Designing a Minibinder against a Plant Glutathione S-Transferase

The surface to picture is a groove-like patch on a plant glutathione S-transferase, built from two quite different neighborhoods. One is greasy and aromatic, formed largely by helices and by the tail of the chain. The other is more polar, made of loops that carry lysine, serine and a few exposed hydrophobic residues. The target comes from the rosids, and enzymes of this family typically attach glutathione to small molecules. The binder was a minibinder of 80 residues. Every structure and every outcome described here was computed, not measured, so each effect on binding is a prediction.

The target sequence: MEEVKLHSFWPSPYCYRVIWALKLKGIRYEYVEEDLSIKSQALLQYNPIHKKVPVLVHGGKPIVESMVILEYIEETWPDHPLLPKDAYERAIARFWIQFGIDKIKLRKNISLVIQGMTFFAFFRATEEEKEKAATQVLEVLKILEEQCLGDKKFFGGENIGMVDIAYGWLAHWFEASEEMVGVKLVEPSTLPRLHAWIQRLKEIPVIKENLPDRERLLVHFRRLRQMFLWDSSM

The starting binder: TKIEKIKKEIKKLVKEAKKLQEKAFKKLDEDGDFDDTEPLLPQIEKLQAKIEKLKKELKKLEKKTSGGSGGDDVVNRIRW

A model of the two together, with the target as the first chain:
Amino acid sequence: MEEVKLHSFWPSPYCYRVIWALKLKGIRYEYVEEDLSIKSQALLQYNPIHKKVPVLVHGGKPIVESMVILEYIEETWPDHPLLPKDAYERAIARFWIQFGIDKIKLRKNISLVIQGMTFFAFFRATEEEKEKAATQVLEVLKILEEQCLGDKKFFGGENIGMVDIAYGWLAHWFEASEEMVGVKLVEPSTLPRLHAWIQRLKEIPVIKENLPDRERLLVHFRRLRQMFLWDSSM
Amino acid sequence: TKIEKIKKEIKKLVKEAKKLQEKAFKKLDEDGDFDDTEPLLPQIEKLQAKIEKLKKELKKLEKKTSGGSGGDDVVNRIRW
């Protein structure tokens, strides 16, 4: 058996994507916690370009970027597939994964709104900004609810798949963001299908048993939010 | 004076803290990943703690020297 190591950071939703995939596949691995303020020599060697986690090391070979790692896991351990067998359905799954992580590269004098930046703008919104930021997040969430999830139990259908893992941060982490900002967006009255999906996701044993401690996460998010919102005049 | 020295040190530290804060915004805007800002977190927190300590010291000194003439307002209104 070749070794499997995951270089990870405890509050990172990107690292949890990999943890969930490995556990759903039944793959044993060594967890290596990284201090991102100091970064280990191994981390710098394995991911010299971005110097980031997660990094999956399989048989001494590093794979980087959370969604690239998920594709590698799917190909390497095909049992318990996370993507549909049907090629068309698999392409649709990959489209919705790309929708949630799309960082459209700036071309000369063109700037495009990326969906991930909308959620970060919400997290770091001031009192004056939060209504507008919340509206923009709600717009994205309504598209996801209506056009991707629809009437399905999970994004993967009857069982969770790679799309569910990609958006799993909408549970736990986004709930913490809503608490920090003081604006609740995912509720039965506004987003009934996403709300129900979050409850179902959190009841899956692999997910339920593999989340960062909520109180510790809230303390960490408060630190992060303070870094962005700190005003020296206070 | 001692008050003037403390005000000058606060202004210096605020400039450093604002520079780190701008760097954090830049990293977040470039990568869209909170993890990229993590190295800056302890650095900015250390500066913020120093600033708050000095603001408390300034408030005490202005209270002693002025008999209360706007000491709280001076600290809270330092403009940079």

Two binder helices and the short loop between them covered this patch. On helix 1, the binder's V14, A17 and Q21 lay near the target's W230 and S232, while A24, F25 and L28 lay along the target's F228 and its neighbors. In the loop, the binder's G32 and D33 met the target's Y14. On helix 2, F34, D35, D36 and E38 faced the target's F120, K52, F9 and H220, and further along, L41, I44, E45 and Q48 ran past R223, M227 and W230. Each trial altered the working design, meaning the best design so far, and was compared with it.

Trial 1 made the substitution D33G, in the loop between the helices. The modelled interaction was essentially unchanged, so the starting sequence remained the working design. The binder's D33 had touched the target's Y14 and formed a salt bridge with its K52. Glycine has no side chain, and only faint contact with Y14 and F120 was left. The salt bridge therefore seems to have counted for little in the prediction, perhaps because the binder's D36 also paired with K52.

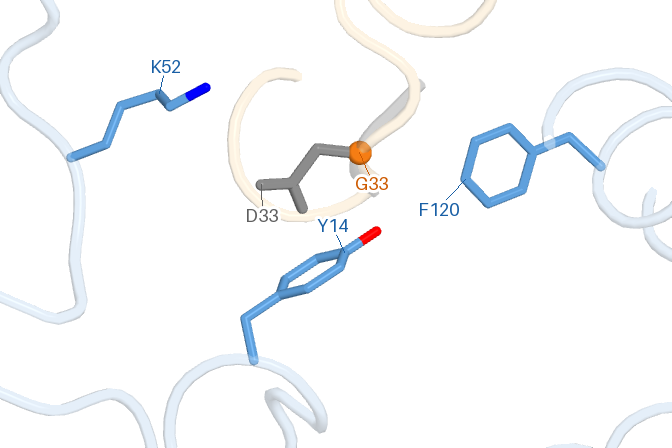
The D33G substitution, with the old side chain in gray, the new residue in orange and the target's Y14, K52 and F120 in blue. Each close-up shows one of several predicted models, with close polar atoms joined by dashes; only those that persist from model to model count as bonds in the text.

Trial 2 made the substitution D35Q, near the start of helix 2. The new design was predicted to bind more tightly, and it became the working design. The binder's D35 had rested against the target's F9 and L36 and hydrogen-bonded to S12. Q35 kept L36, gave up F9 and S12, and reached K52 and V53, with its side chain hydrogen-bonding to the backbone of V53. A likely reason is that the longer, uncharged amide suited this exposed stretch of backbone better than a short acid did.

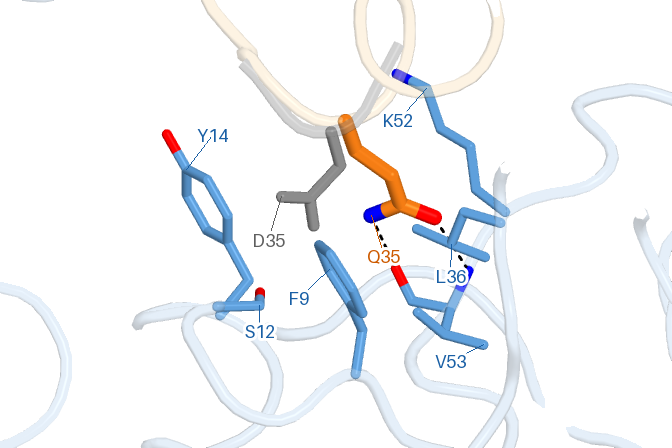
The D35Q substitution, shown with the target's F9, S12, Y14, L36, K52 and V53.

Trial 3 made the substitution E38D, one turn further along helix 2. This version ranked lower, and the working design stayed as it was. The binder's E38 had lain against the target's F9 and L36 while hydrogen-bonding to H220. D38 held on to F9 and H220 but lost L36. Elsewhere, the binder's D31 gained a salt bridge with K52, and P39 gained contact with S37. The shorter side chain probably filled the space less well, and the gains nearby did not make up for it in the model.

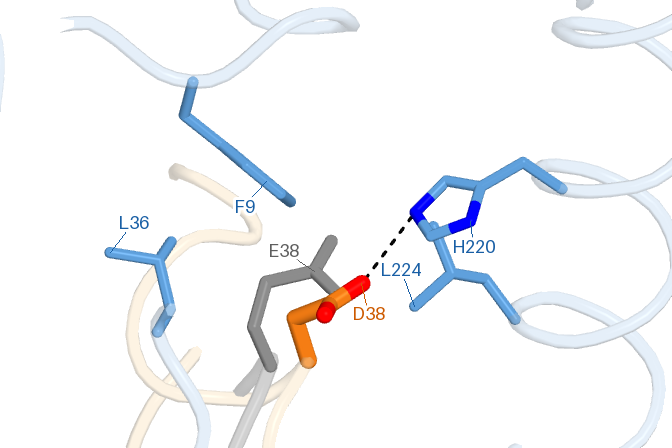
The E38D substitution, shown with the target's F9, L36, H220 and L224.

Trial 4 made the substitution F34V, at the start of helix 2. The prediction came out level, and F34 stayed. The binder's phenylalanine had touched the target's F120, F123, L224 and F228, whereas valine reached only F120 and L224. Losing two aromatic neighbors might have been expected to cost something, and the contacts do not explain why the model saw no penalty.

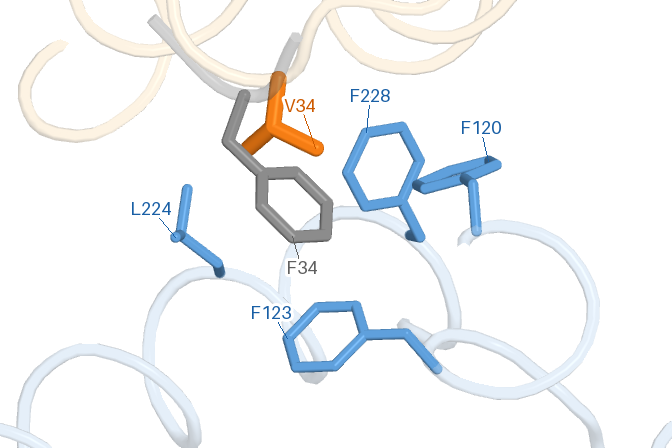
The F34V substitution, shown with the target's F120, F123, L224 and F228.

Trial 5 joined two substitutions, E30Y near the end of helix 1 and E38F on helix 2. The pair was predicted to bind far more weakly and was set aside. The binder's E30 had made no lasting contact, while Y30 rested on the target's M117. At position 38, phenylalanine kept only H220, losing F9, L36 and the hydrogen bond. The binder's D33 also exchanged its salt bridge with K52 for contacts with S12, D36 picked up a salt bridge with the target's K39, and A24 came away from F228. Phenylalanine cannot replace glutamate's hydrogen bond, which may have contributed, but the trial cannot divide the blame between the two changes.

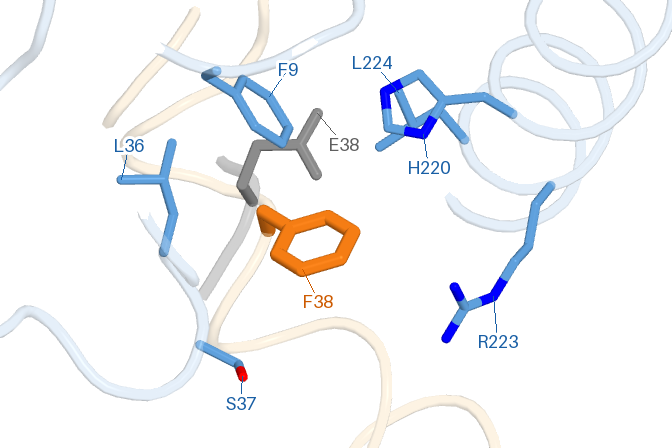
The E38F substitution, shown with the target's F9, L36, S37, H220, R223 and L224.

Trial 6 made the substitution A24L, in the middle of the helix 1 face. The modelled interaction got weaker, and alanine was retained. Both the binder's A24 and its replacement L24 touched the target's M227 and F228, so the direct contacts looked alike. Around them, however, D33 lost its salt bridge with K52 and F34 lost F228, while D31, Q35 and E45 gained contacts with K52, F9 and M227 respectively. The larger side chain may have crowded a close-fitting spot and shifted its surroundings.

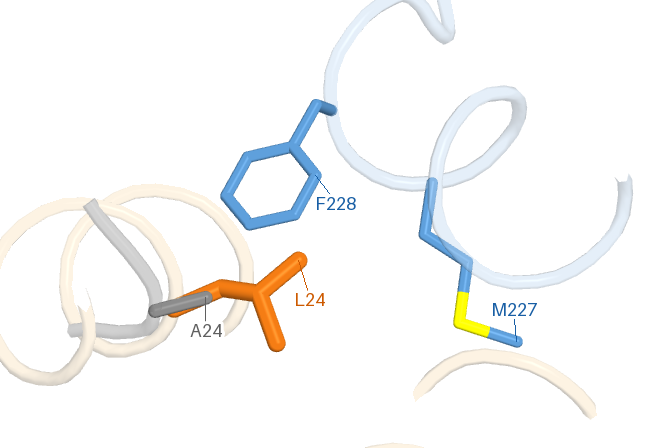
The A24L substitution, shown with the target's M227 and F228.

Trial 7 joined E38K and E45F, both on helix 2. The result ranked far lower, and neither substitution was carried forward. Before the change, the binder's E38 had met the target's F9, L36 and H220, and E45 had formed a salt bridge with R223. Afterwards the model could not place either new side chain reliably, so there were no new contacts to interpret. Both substitutions removed a negative charge, and that may have hurt beside R223, but the two effects were not separated.

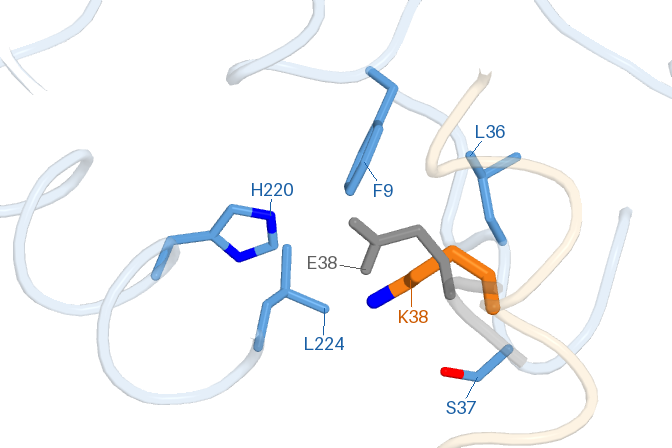
The E38K substitution, shown with the target's F9, L36, S37, H220 and L224.

Trial 8 joined Q21Y and A24N, neighbors one turn apart on helix 1. By the model, this version was much less likely to bind, and the working design was kept. The side chain of the binder's Q21 had hydrogen-bonded to the backbone of the target's M227, F228 and W230. Y21 kept only the bond to M227, though it also lay against M227, W230, D231 and M234. N24 lost the lasting contacts that A24 had made with M227 and F228, and the binder's F25 came away from R124 and F228. A polar asparagine is a plausible misfit beside such greasy residues, yet the tyrosine may have been just as much to blame.

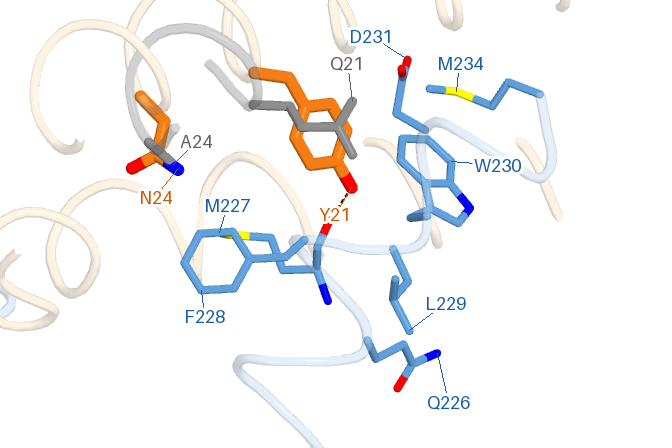
The Q21Y and A24N substitutions, shown with the target's Q226, M227, F228, L229, W230, D231 and M234.

Trial 9 made the substitution E30K, near the end of helix 1. The ranking hardly moved, and E30 stayed. Neither the glutamate nor the lysine held a lasting contact with the target, although the binder's D29 now touched M117. Even a reversal of charge seems to matter little where a side chain points away from the interface.

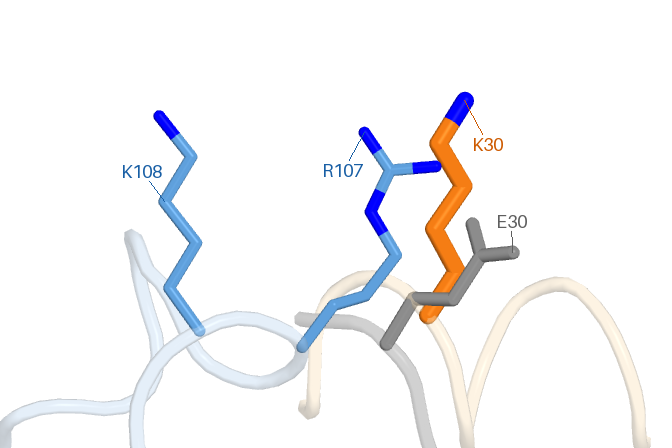
The E30K substitution, shown with the target's R107 and K108.

Trial 10 made the substitution K18R, on helix 1 near the tail of the target. No real difference was predicted, and K18 was kept. The binder's lysine had made only marginal contact with the target's W230 and S232, while R18 formed a hydrogen bond with S232. At such an exposed edge, one extra polar contact may be largely offset by the water it displaces.

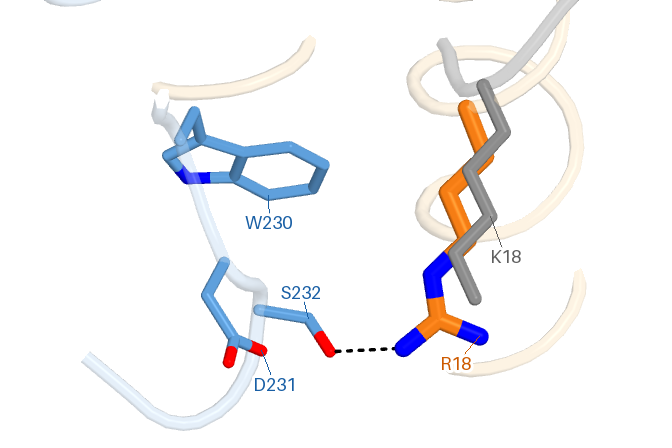
The K18R substitution, shown with the target's W230, D231 and S232.

Trial 11 joined I44F and Q48M, one turn apart on helix 2. Together they were predicted to bind more tightly, and both entered the working design. The binder's I44 had touched the target's M227, and F44 reached W230 as well. M48 kept the contact with W230 that Q48 had made. V14 moved from S232 to W230, while I51 lost W230 and K55 lost its side-chain hydrogen bond to the backbone of S232. More hydrophobic surface around W230 is a reasonable explanation, though the pair does not show which substitution mattered more.

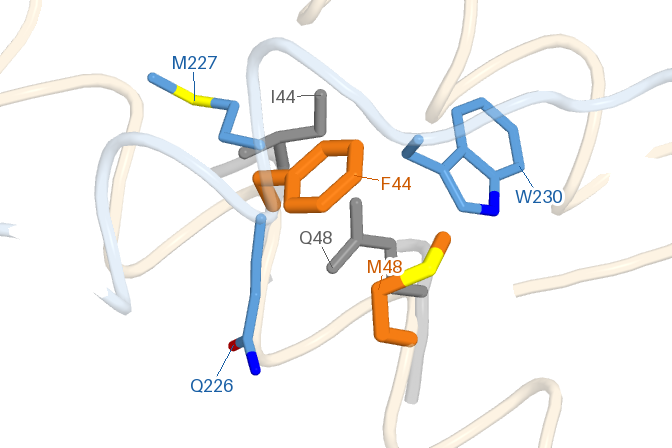
The I44F and Q48M substitutions, shown with the target's Q226, M227 and W230.

Trial 12 made the substitution F25H, on helix 1. The modelled interaction got stronger again, and H25 joined the working design. The binder's F25 had lain against the target's R124 and F228. H25 kept both contacts and added hydrogen bonds, one to R124 and one from its side chain to the backbone of F228. Histidine is aromatic but also polar, which probably let it satisfy both sides of this spot.

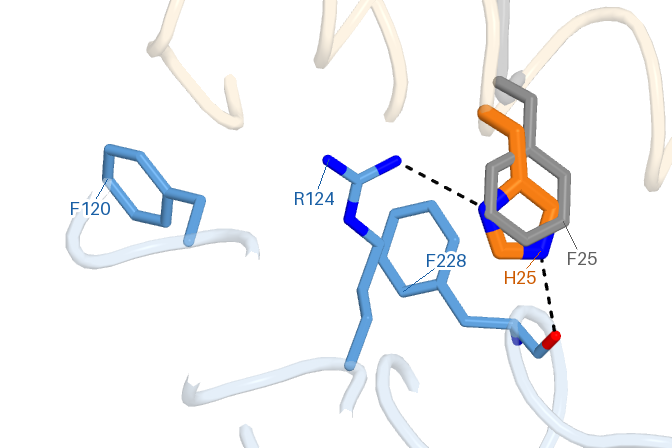
The F25H substitution, shown with the target's F120, R124 and F228.

Trial 13 made the substitution E38W, returning to helix 2. It ranked level with the working design, which was left alone. W38 touched the target's F9 and H220 but gave up L36 and the hydrogen bond to H220 that E38 had made. The binder's D36 gained a salt bridge with the target's K39, and P39 gained contact with S37. The broad aromatic surface may have roughly paid for the lost polar contact.

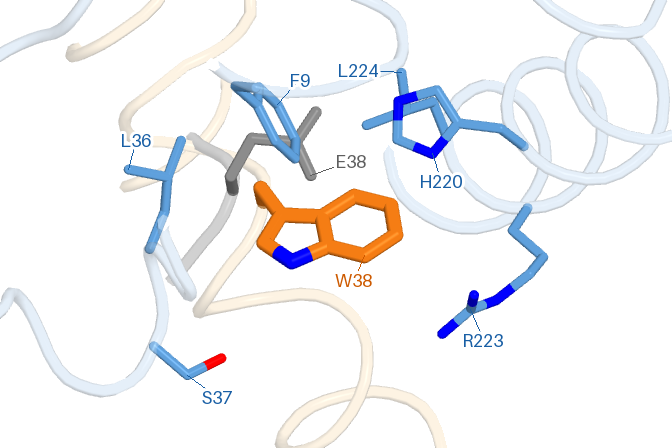
The E38W substitution, shown with the target's F9, L36, S37, H220, R223 and L224.

Trial 14 joined I10M on helix 1 and R77A on helix 3. The prediction was unchanged, and neither was adopted. None of the four side chains, old or new, kept contact with the target. The backbone hydrogen bond from the binder's G32 to Y14 disappeared, without visible cost. Distance from the interface is the simplest explanation.

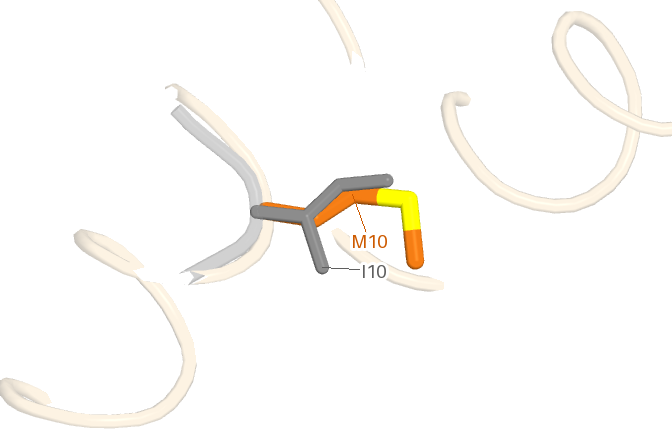
The I10M substitution, where no target residue is close enough to be drawn.

Trial 15 made the substitution E30M, near the end of helix 1. The model again saw no meaningful change, and E30 remained. The glutamate had only brushed the target's K103, and methionine made no lasting contact. G32 lost its backbone hydrogen bond to Y14, and K55 lost its side-chain bond to the backbone of M234. The position itself appears to lie too far out to matter much.

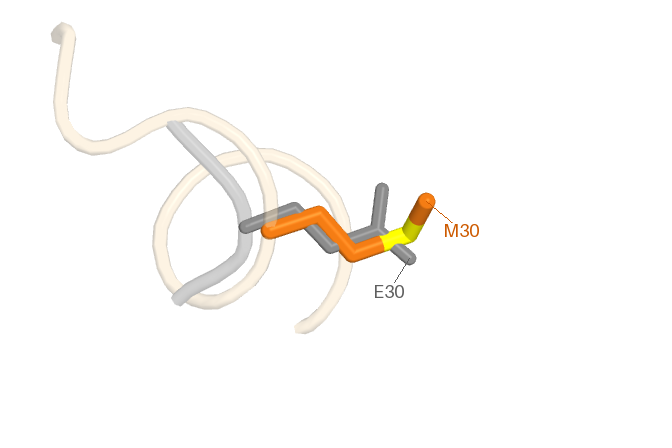
The E30M substitution, where no target residue is close enough to be drawn.

Trial 16 made the substitution E38Y, on helix 2. This one also tied with the working design and was not carried forward. Y38 rested on the target's F9 and H220, losing L36 and the hydrogen bond to H220. The binder's D36 gained a salt bridge with the target's K39, P39 met S37, and L40 met M227. Aromatic contact may again have balanced what the glutamate had supplied.

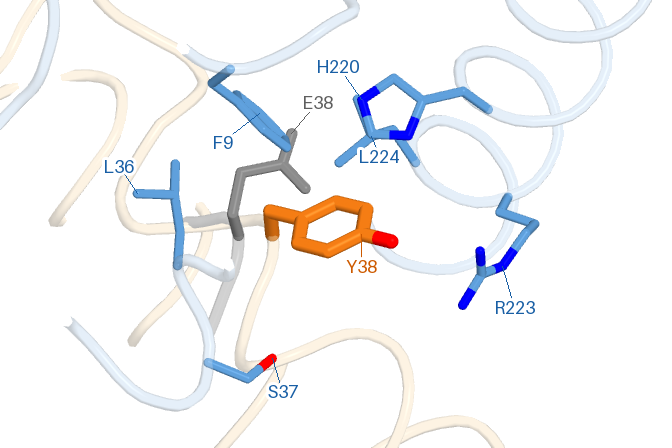
The E38Y substitution, shown with the target's F9, L36, S37, H220, R223 and L224.

Trial 17 joined Q21F on helix 1 and D33E in the loop. The pair was predicted to bind more weakly, and the working design stood. F21 touched the target's F228 and W230 but lost all three hydrogen bonds that Q21 had made to the target's backbone. E33 formed a salt bridge with K52 in place of D33's contact with Y14. H25 lost its packing against R124, and G32 lost its bond to Y14. Phenylalanine's inability to hydrogen-bond through its side chain is a likely factor, but D33E was not tested alone.

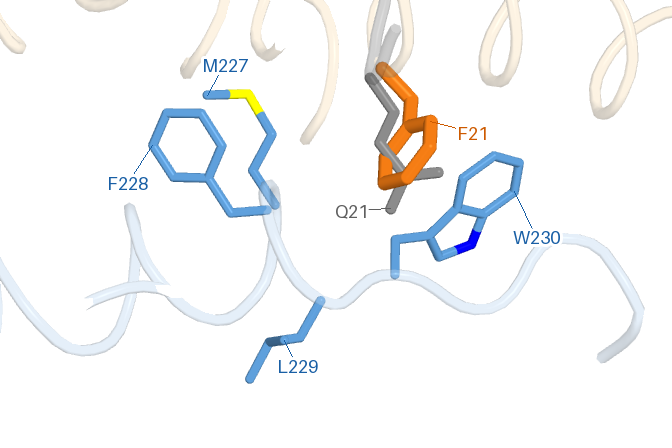
The Q21F substitution, shown with the target's M227, F228, L229 and W230.

Trial 18 joined K18Q on helix 1 and G32K in the loop. The outcome was a tie, and the working design did not change. Q18 kept the contacts that K18 had made with the target's W230 and S232, including the hydrogen bond to S232. K32 lay against M117 and F120 but lost the backbone hydrogen bond to Y14, and H25 lost its packing on R124. The new contacts may simply have offset the lost ones.

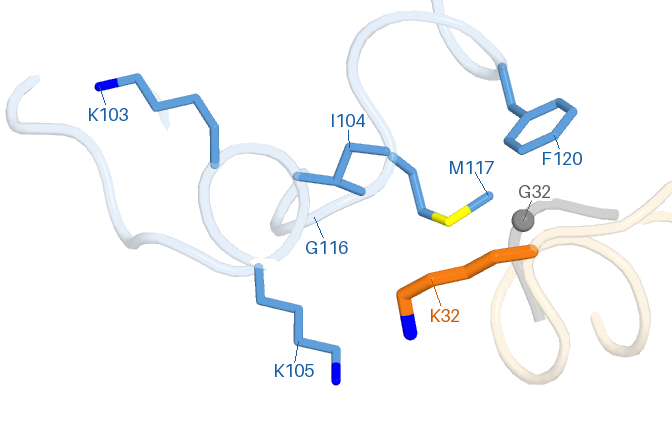
The G32K substitution, shown with the target's K103, I104, K105, G116, M117 and F120.

The overall best was therefore the design that came out of trial 12. It carried F25H, D35Q, I44F and Q48M, and it was predicted to bind far more tightly than the starting design.

The final binder: TKIEKIKKEIKKLVKEAKKLQEKAHKKLDEDGDFQDTEPLLPQFEKLMAKIEKLKKELKKLEKKTSGGSGGDDVVNRIRW

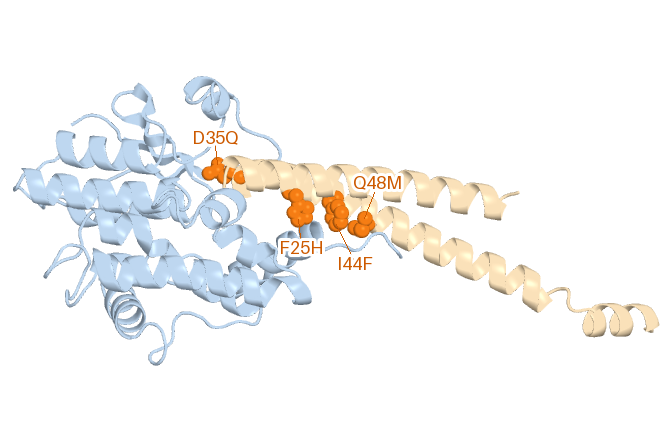
The whole final complex, with the target in pale blue, the binder in pale orange and the side chains that differ from the start as orange spheres.

What, then, did this target want from a binder, as far as the predictions go? Around its M227 and W230, they favored large hydrophobic side chains at binder positions 44 and 48, with the credit shared between F44 and M48. Beside R124 and F228, they favored a side chain at position 25 that is both aromatic and polar, and histidine did better than phenylalanine. Near L36, K52 and V53, they favored a neutral glutamine at position 35, able to hydrogen-bond to backbone, over a short acid.

Other positions were best left alone. Position 24 favored small alanine: leucine was worse by itself, and asparagine failed only in company with Q21Y. Glutamine at 21 looked valuable for its hydrogen bonds to the target's backbone, but both aromatic replacements were tested alongside another change. Glutamate at 38 suited F9, L36 and H220. Aspartate there was worse, tryptophan and tyrosine tied in the later design, and phenylalanine and lysine appeared only in pairs that did badly. Glutamate at 45 faced R223 and is worth keeping, though its loss was never tested alone.

Some positions were forgiving. Lysine or methionine at 30, arginine at 18, glycine at 33 and valine at 34 made little predicted difference, and neither did the paired changes at 10 and 77 or at 18 and 32. The predictions favor spending effort on the aromatic and backbone-bonding contacts, and avoiding extra bulk at 24 or a shortened acid at 38.